Designing a minibinder against a DUF4325 domain-containing protein

A binder that covers a mixed protein surface must bury its greasy side chains without stranding the polar groups between them, which lose their water as the partners meet. That is the problem posed by this site on a DUF4325 domain-containing protein from Gammaproteobacteria, where helices and loops place hydrophobic residues beside serines, asparagines and exposed backbone. Nothing here is measured experimentally: all structures and binding effects are computed predictions.

Target sequence: MKIIVEEVVGSNAISMQSGRNLYEKIHAPLIASEHVELDFSGVELFASPFFNASIGLLLQDIKLENLQRDMNIINLSTFGRQLLNLVIENAIKYYAMDAASDANLNEIIKNSDD

Starting binder, a 93-residue miniprotein: SKRMIKEGKKGVKELRKYAKTVDPDNAKKVLEAAEVIKDTADLAQAGLIDDKQMLINLNQLGKLIDKREKQGMPKKVVNKMRKILLKILLASN

This is the structural model for those sequences.
């Protein structure tokens, strides 16, 4: 399966909604261990919300090893790849904490300066 | 940072209020800027991005505003969005 990302999200891949739009096209194929190629030709701007909602969110229920096997990304700029790597790195930490008992510590402390 | 998140949420409210005062085409673009800021603040609050990534996202918003200026967006609208962006950036200090 090949996805032309600009056709899904436009030239500005900056929002969570644009990321969810891409996620919804690739999640089921990737769960089924199908190969997905993402072509970023024509996408000019990137921000963390897009990558978190499209690719980072996949790490909630797909192992990184399976994504590396099944997902191929082409025509992504050096900046886009650097930003995606930061997003993946942080998503791994976030979902690892969520799966471990330490993730519950943040809920006990609450999200305020108590 | 909690200060950047708080200022971001205030900026979202200001942009949404401002969007009601401009023409529909520019209102969409002002709301787009608000969406980027809101999404960034939400991710930071959830612990998915740090201050470095918040600053990267705000810089990308600056580039989007520059793109809108080149496309003919009125300076009044551009300057309003830039002013709000700067308030959020200053909260990082």
């Amino acid at each position: 399966m090949k996805i032309i990302v600009e056709e899904v999200v436009g030239s500005n891949a900056i929002s969570m909604q644009s990321g969810r739009n891409l996620y919804e096209k690739i999640h089921a194929p990737l769960i089924a261990s199908e190969h997905v190629e993402l072509d970023f030709s024509g996408v000019e701007l990137f921000a963390s919300p897009f990558f978190n909602a499209s690719i980072g969110l996949l790490l909630q229920d797909i192992k990184l090893e399976n994504l590396q096997r099944d997902m191929n990304i082409i025509n992504l700029s050096t900046f886009g790849r650097q930003l995606l790597n930061l997003v993946i790195e942080n998503a791994i930490k976030y979902y690892a904490m969520d799966a471990a008992s330490d993730a519950n510590l943040n809920e006990i402390i609450k999200n305020s300066d108590d | 940072s909690k200060r950047m998140i708080k200022e971001g949420k205030k900026g979202v409210k200001e942009l949404r209020k401002y969007a009601k005062t401009v023409d529909p085409d520019n209102a969409k673009k002002v709301l787009e800027a608000a969406e980027v800021i809101k999404d960034t603040a939400d991710l930071a609050q959830a612990g998915l991005i740090d201050d470095k990534q918040m600053l990267i996202n705000l810089n990308q918003l600056g580039k989007l505003i520059d793109k809108r200026e080149k496309q003919g967006m009125p300076k009044k609208v551009v300057n309003k969005m830039r002013k709000i962006l700067l308030k959020i950036l200053l909260a990082s200090n």

The binder starts with its second helix against the target's Ile14, Ser15, Met16 and Pro49. Its third helix runs along the target's Leu45 to Ser48 and touches Phe79 and Leu86, while the connecting loop reaches the target's Asn90 and Tyr94. Each round edits the best design so far, called the parent, and is judged against it.

Round 1. Tyrosine in place of the binder's Leu48 is predicted to destabilize the complex greatly. Leucine at this loop position rests against the target's Tyr94 and hydrogen-bonds through its backbone to Asn90. Tyrosine keeps both interactions and also reaches the target's Leu105, but the binder's Gln53 loses its hydrogen bond to the target's Ser48. The rigid ring may disturb the neighboring fit, though the contacts hardly explain so large a penalty. The parent stays.

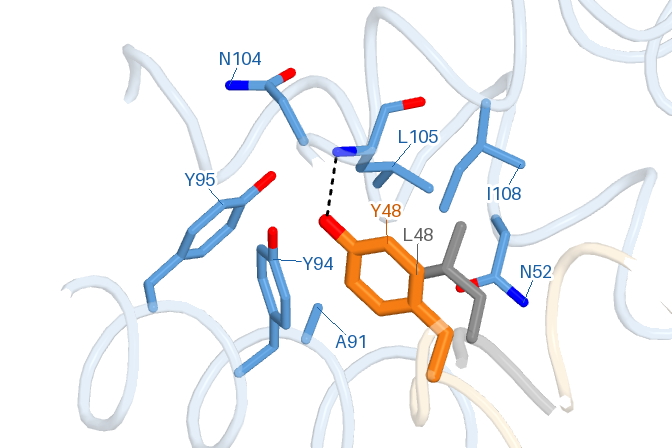
Tyrosine in place of Leu48 near the target's Tyr94 and Leu105, with the old side chain gray, the new one orange and target residues blue. Throughout, dashed lines are the polar contacts of just the one model drawn; some don't hold up in repeat predictions, and the text doesn't count them.

Round 2. Arginine in place of Gln60, in the third helix, is strongly disfavored by the calculation. Glutamine hydrogen-bonds to the backbone of the target's Phe46 and lies against Phe79. The variant cannot be placed on the target with confidence, so its contacts are unknown. A long, charged side chain is plausibly hard to accommodate in these largely nonpolar surroundings. The edit is dropped.

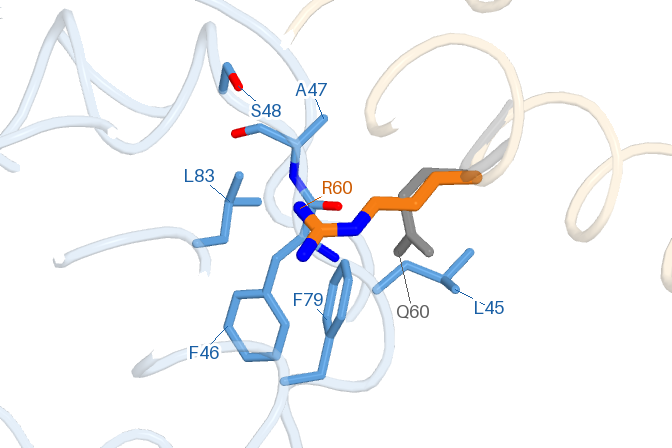
Arginine in place of Gln60, laid onto the parent's pose near the target's Phe46 and Phe79.

Round 3. Aspartate in place of Asn57, methionine in place of Gln60 and glutamine in place of Arg68 are together expected to enhance affinity. Like asparagine, Asp57 hydrogen-bonds to the backbone and side chain of the target's Ser48, and it adds contact with Ala47. A carboxylate is a strong acceptor, well suited to a backbone NH and a hydroxyl. Met60 gives up the bond to the target's Phe46 backbone and nestles among Leu45, Phe46 and Phe79. Arg68 only grazes the target's Asn12, and Gln68 makes no lasting contact. The binder's Gln53 also switches its hydrogen bond from the target's Ser48 to Asn90. This round alone cannot apportion the credit, and all three edits enter the new parent.

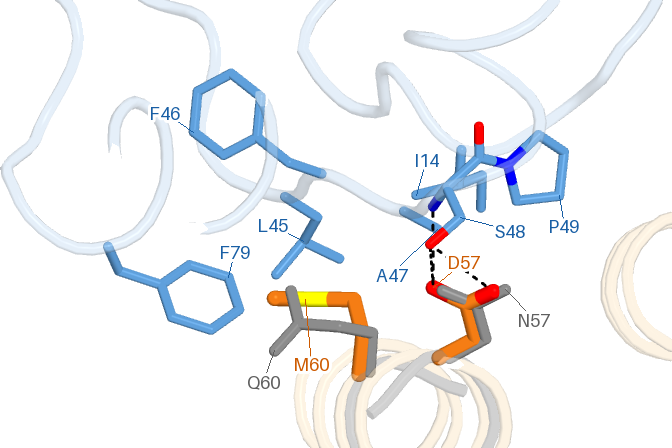
Aspartate in place of Asn57 and methionine in place of Gln60, beside the target's Leu45, Phe46, Ala47, Ser48 and Phe79.

Round 4. Glutamine in place of Met60, a return to the original residue, is predicted to stabilize the complex. It recovers the hydrogen bond to the target's Phe46 backbone while still touching Phe46 and Phe79, and the binder's Lys63 and Lys67 settle against the target's Leu45. The amide probably satisfies a backbone group that methionine can only cover. The previous gain therefore seems to come from Asp57 or Gln68, with Asp57 the likelier source because it sits in the interface. This design becomes the parent.

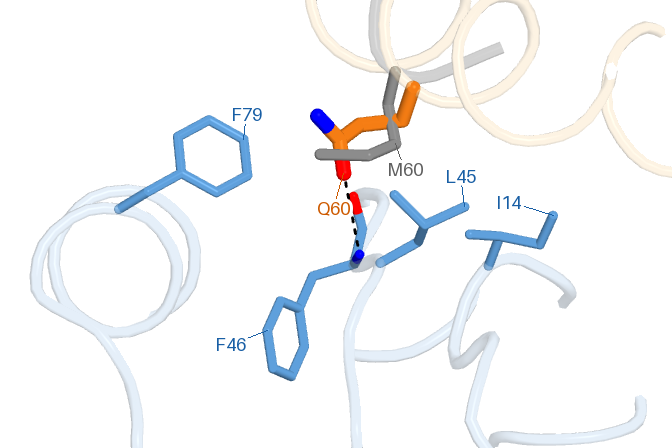
Glutamine in place of Met60, near the target's Leu45, Phe46 and Phe79.

Round 5. Phenylalanine in place of Leu48, with tyrosine in place of Asp57, is computed to be highly unfavorable. Phe48 preserves leucine's contacts with the target's Asn90 and Tyr94. Tyr57 gives up the hydrogen bonds to the target's Ser48, bonding to Asn52 and leaning on Ser48 and Pro49 instead. The binder's Gln53 and Ile56 lose touch with the target's Leu86 and Phe79, respectively, as though the ring were prying the third helix away. Either edit could contribute, and neither is kept.

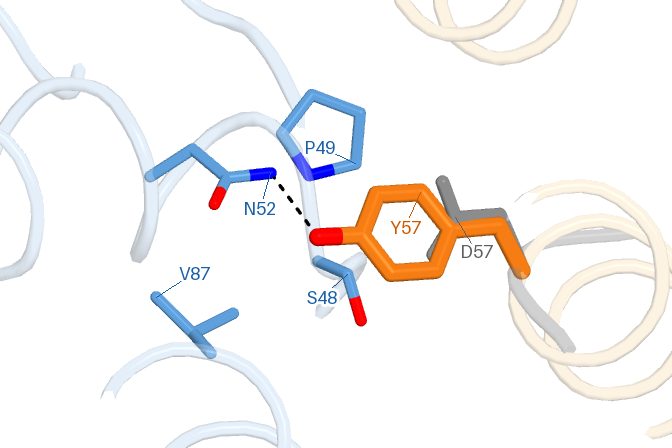
Tyrosine in place of Asp57 near the target's Ser48, Pro49 and Asn52, with the parent laid onto the new pose.

Round 6. Alanine in place of Ser92 is predicted to be harmless, but no help either. Neither residue makes steady contact with the target from this position in the fourth helix, so removing the hydroxyl has little to act on. The parent keeps its serine.

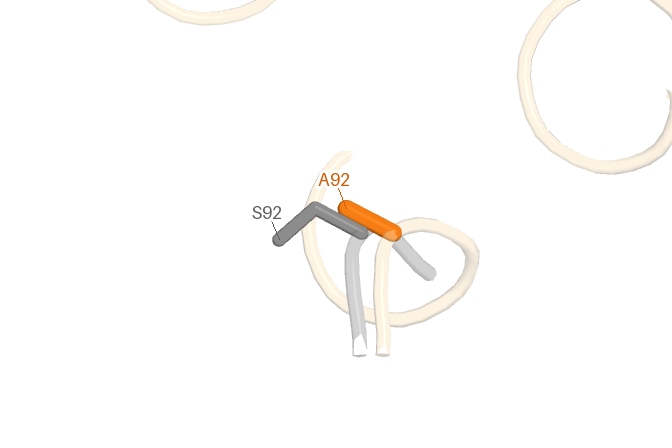
Alanine in place of Ser92, with no target residue close enough to be drawn.

Round 7. Isoleucine in place of Leu48 and leucine in place of Ile49 are together expected to reduce affinity. Ile48 retains the contacts with the target's Asn90 and Tyr94 and adds Leu105. Leu49 rests on the target's Ser48, which Ile49 only brushes. Elsewhere, the binder's Leu43 loses contact with the target's Ser48, Gln53 with Leu86, and Gln60 with Phe46. Moving a side-chain branch leaves the chemistry alone but changes the shape, which may be enough to shift the helices flanking this loop. The parent stands.

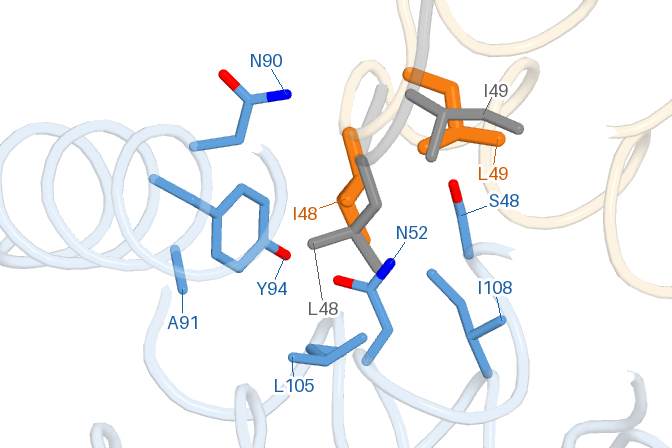
Isoleucine in place of Leu48 and leucine in place of Ile49, near the target's Ser48, Asn90, Tyr94 and Leu105.

Round 8. With proline in place of Asp50, the computed binding is essentially unchanged. Aspartate at this loop position has no steady target partner, and proline just skims the target's Asn90. The binder's Ile49 and Gln53 gain interactions with the target's Ser48, while Gln60 and Lys67 lose side-chain contact with Phe46 and Leu45, respectively. The loop apparently tolerates proline's constrained backbone, but the edit is not carried forward.

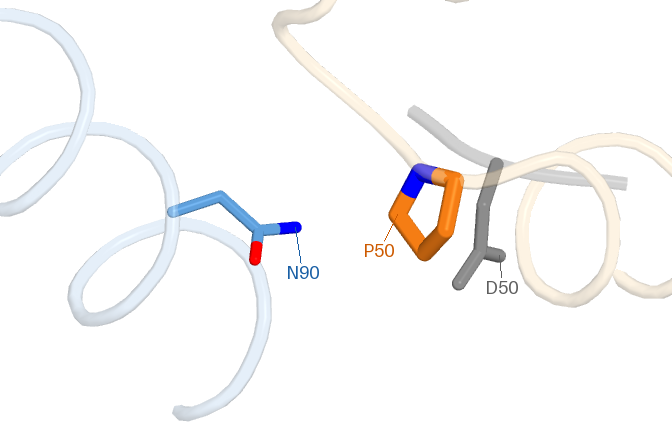
Proline in place of Asp50, near the target's Asn90.

Round 9. Asparagine in place of Asp57, with leucine in place of Gln60, is predicted to be very harmful. Asn57 still hydrogen-bonds to the target's Ser48, but without the charge or the Ala47 contact. Leu60 touches the target's Ala47 and Phe79 and cannot bond to the Phe46 backbone. The binder's Gln53 also loses its bond to the target's Asn90. The result agrees with a preference for Asp57 and Gln60, though it does not separate their contributions. Both edits are discarded.

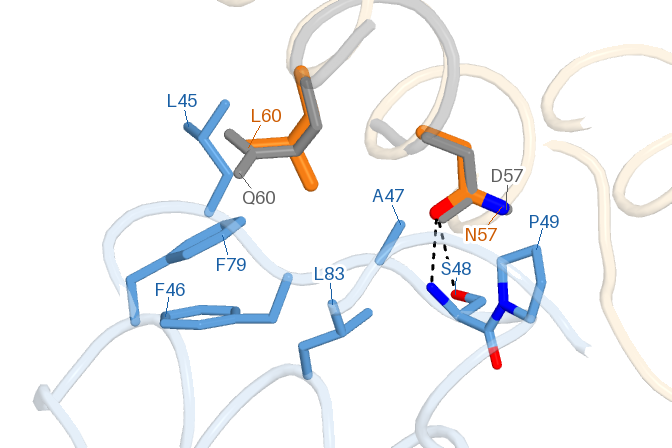
Asparagine in place of Asp57 and leucine in place of Gln60, near the target's Phe46, Ala47, Ser48 and Phe79.

Round 10. The calculation strongly disfavors alanine in place of Leu43, combined with alanine in place of Leu48 and methionine in place of Gln60. From the second helix, Leu43 covers the target's Met16, Ser48, Pro49 and Asn52, whereas alanine scarcely reaches Asn52. Ala48 still touches the target's Tyr94 but loses the backbone bond to Asn90. Met60 again trades a hydrogen bond for nonpolar contact, a change already disfavored on its own, and the smaller side chains probably add to the cost by burying less surface. The parent is retained.

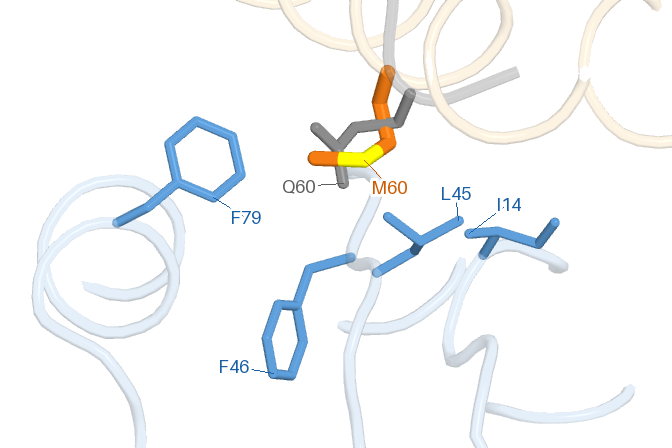
Methionine in place of Gln60, near the target's Leu45, Phe46 and Phe79.

Round 11. Arginine in place of Glu35, asparagine in place of Leu43 and arginine in place of Leu64 are together predicted to destabilize the complex severely. Arg35 touches the target's Ser15, as glutamate does. Asn43 keeps the target's Pro49 and hydrogen-bonds to Asn52, but leaves Met16 and Ser48. Arg64 keeps the target's Leu45 but, unlike leucine, misses Ile14. The binder's Leu48 also loses its backbone bond to the target's Asn90. The new polar groups seem a poor exchange for hydrophobic coverage, although no single edit can be blamed. None is kept.

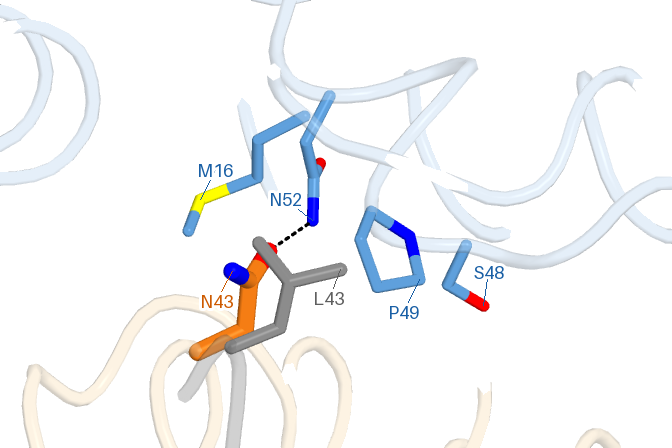
Asparagine in place of Leu43, near the target's Met16, Ser48, Pro49 and Asn52.

Round 12. Glutamate in place of Asp57 is expected to reduce affinity sharply. It has the same charge, touches the target's Ala47 and Ser48, and makes the same hydrogen bonds. However, the binder's Gln60 no longer lies against the target's Phe46, nor Lys67 against Leu45. The extra methylene probably makes those bonds possible only with some strain or displacement of the helix, so the same contacts need not mean the same fit. Asp57 stays.

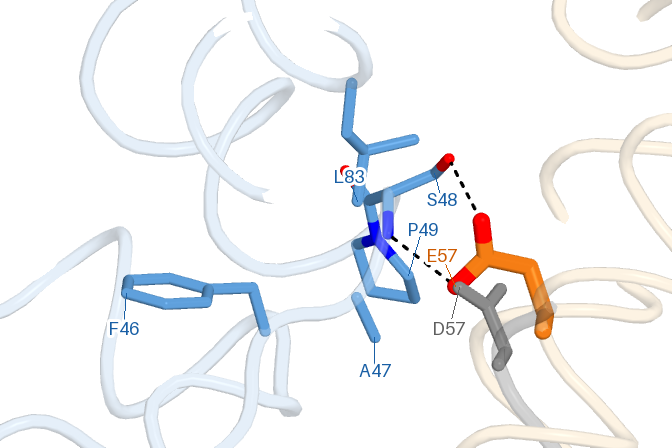
Glutamate in place of Asp57, near the target's Phe46, Ala47 and Ser48.

Round 13. Tyrosine in place of Asp57, paired with glutamate in place of Lys67, is computed to be very unfavorable. The binder adopts a different pose, in which Tyr57 leaves the target's Ser48, lies against Leu45 and Phe79, and bonds to the Phe46 backbone. Lys67 hydrogen-bonds to the target's Ser11 and Asn12, touches Leu45 and forms a salt bridge with Glu44. Glu67 holds none of these, and Glu44 would be expected to repel it. With both polar attachments changed at once, their separate costs are unknown. The parent is unchanged.

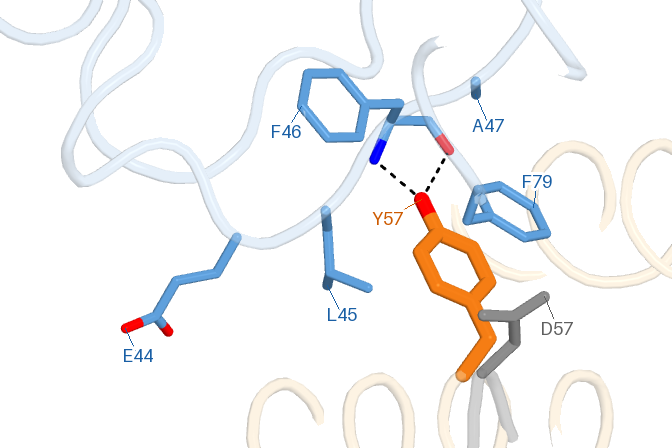
Tyrosine in place of Asp57 near the target's Leu45, Phe46 and Phe79, with the parent laid onto the new pose.

Round 14. Glutamine in place of Asp57 is predicted to be highly harmful. It keeps the bond to the backbone of the target's Ser48 and touches Pro49, but loses the bond to the serine hydroxyl and the contact with Ala47. As with glutamate, the binder's Gln60 and Lys67 slip off the side chains of the target's Phe46 and Leu45. Charged or neutral, a side chain of this length appears too long here. The edit is set aside.

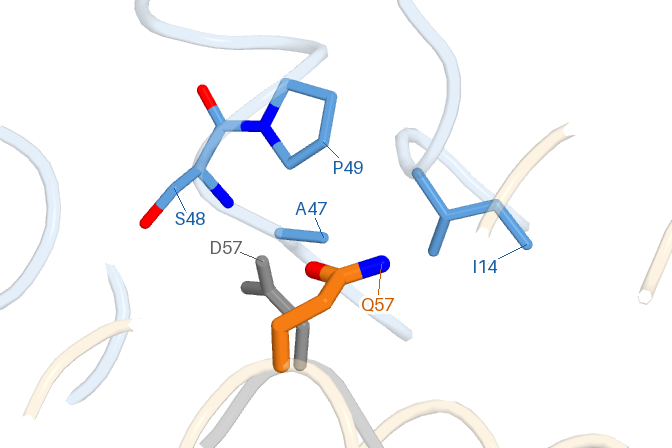
Glutamine in place of Asp57, near the target's Ala47, Ser48 and Pro49.

Round 15. Isoleucine in place of Thr40, with methionine in place of Gln53, is favored by the calculation. In the second helix, Thr40 barely reaches the target's Pro49, whereas isoleucine sits against its ring. In the third, Met53 gives up glutamine's hydrogen bond to the target's Asn90 but extends its contact from Leu86 to Val87 as well. The binder's Val36 and Leu64 also pick up the target's Ser15 and Asn12, respectively. Both edits bring nonpolar side chains to nonpolar surface, a likely reason for the gain, though neither is tested alone. Both enter the new parent.

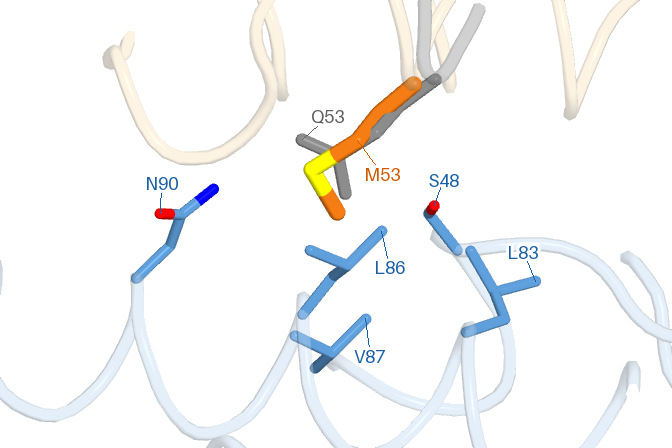
Methionine in place of Gln53, near the target's Leu86, Val87 and Asn90.

Round 16. Histidine in place of Leu43 and lysine in place of Met53 are together predicted to destabilize the complex substantially. His43 hydrogen-bonds to the target's Asn52 but abandons Met16 and Pro49, and Lys53 keeps Leu86 but loses Val87. The pose shifts, and the binder's Asp39 exchanges its bond to the target's Met16 backbone for one to Asn52. As in round 11, a new bond to Asn52 does not seem to repay lost hydrophobic contact. The parent stays.

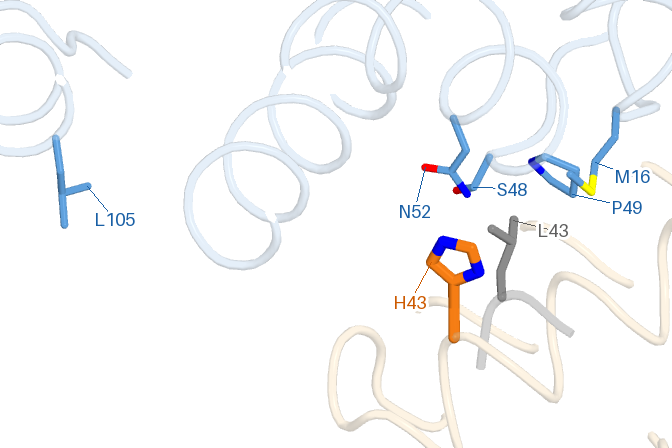
Histidine in place of Leu43, near the target's Met16, Pro49 and Asn52.

The best design overall comes from round 15 and carries Ile40, Met53, Asp57 and Gln68. Its interface is modelled with confidence, and it is predicted to bind far better than the starting binder.

Final sequence: SKRMIKEGKKGVKELRKYAKTVDPDNAKKVLEAAEVIKDIADLAQAGLIDDKMMLIDLNQLGKLIDKQEKQGMPKKVVNKMRKILLKILLASN

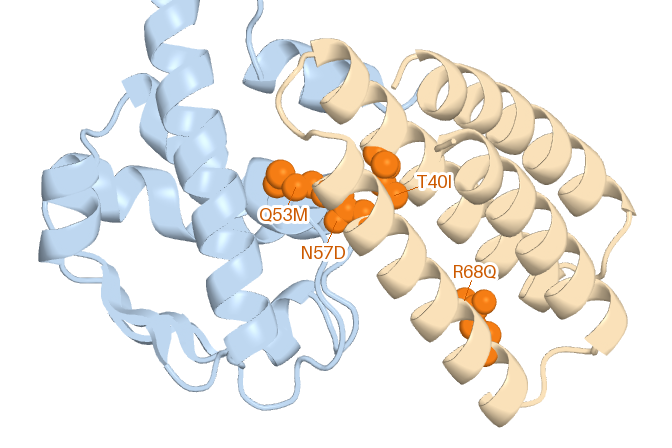
The final complex, with the target pale blue, the binder pale orange and the side chains that differ from the start as orange spheres.

For this target, the predictions favor closely fitted polar groups along the loop leading into its Ser48. The clearest preferences are a short carboxylate at binder position 57, bonding to that serine, and glutamine at 60, bonding to the target's Phe46 backbone. Lys67 complements the target's Glu44, and Asp39 bonds to its Met16 backbone, although neither is tested alone.

Around these, the predictions favor medium-sized nonpolar side chains: the binder's Ile40 and Leu43 over the target's Pro49 and Met16, Leu48 against Tyr94, Met53 against Leu86 and Val87, and Leu64 against Ile14 and Leu45. Much of that evidence comes from combined edits. The predictions argue against longer or aromatic residues at binder position 57, arginine or purely hydrophobic residues at 60, aromatic rings at 48, and small or polar replacements for Leu43.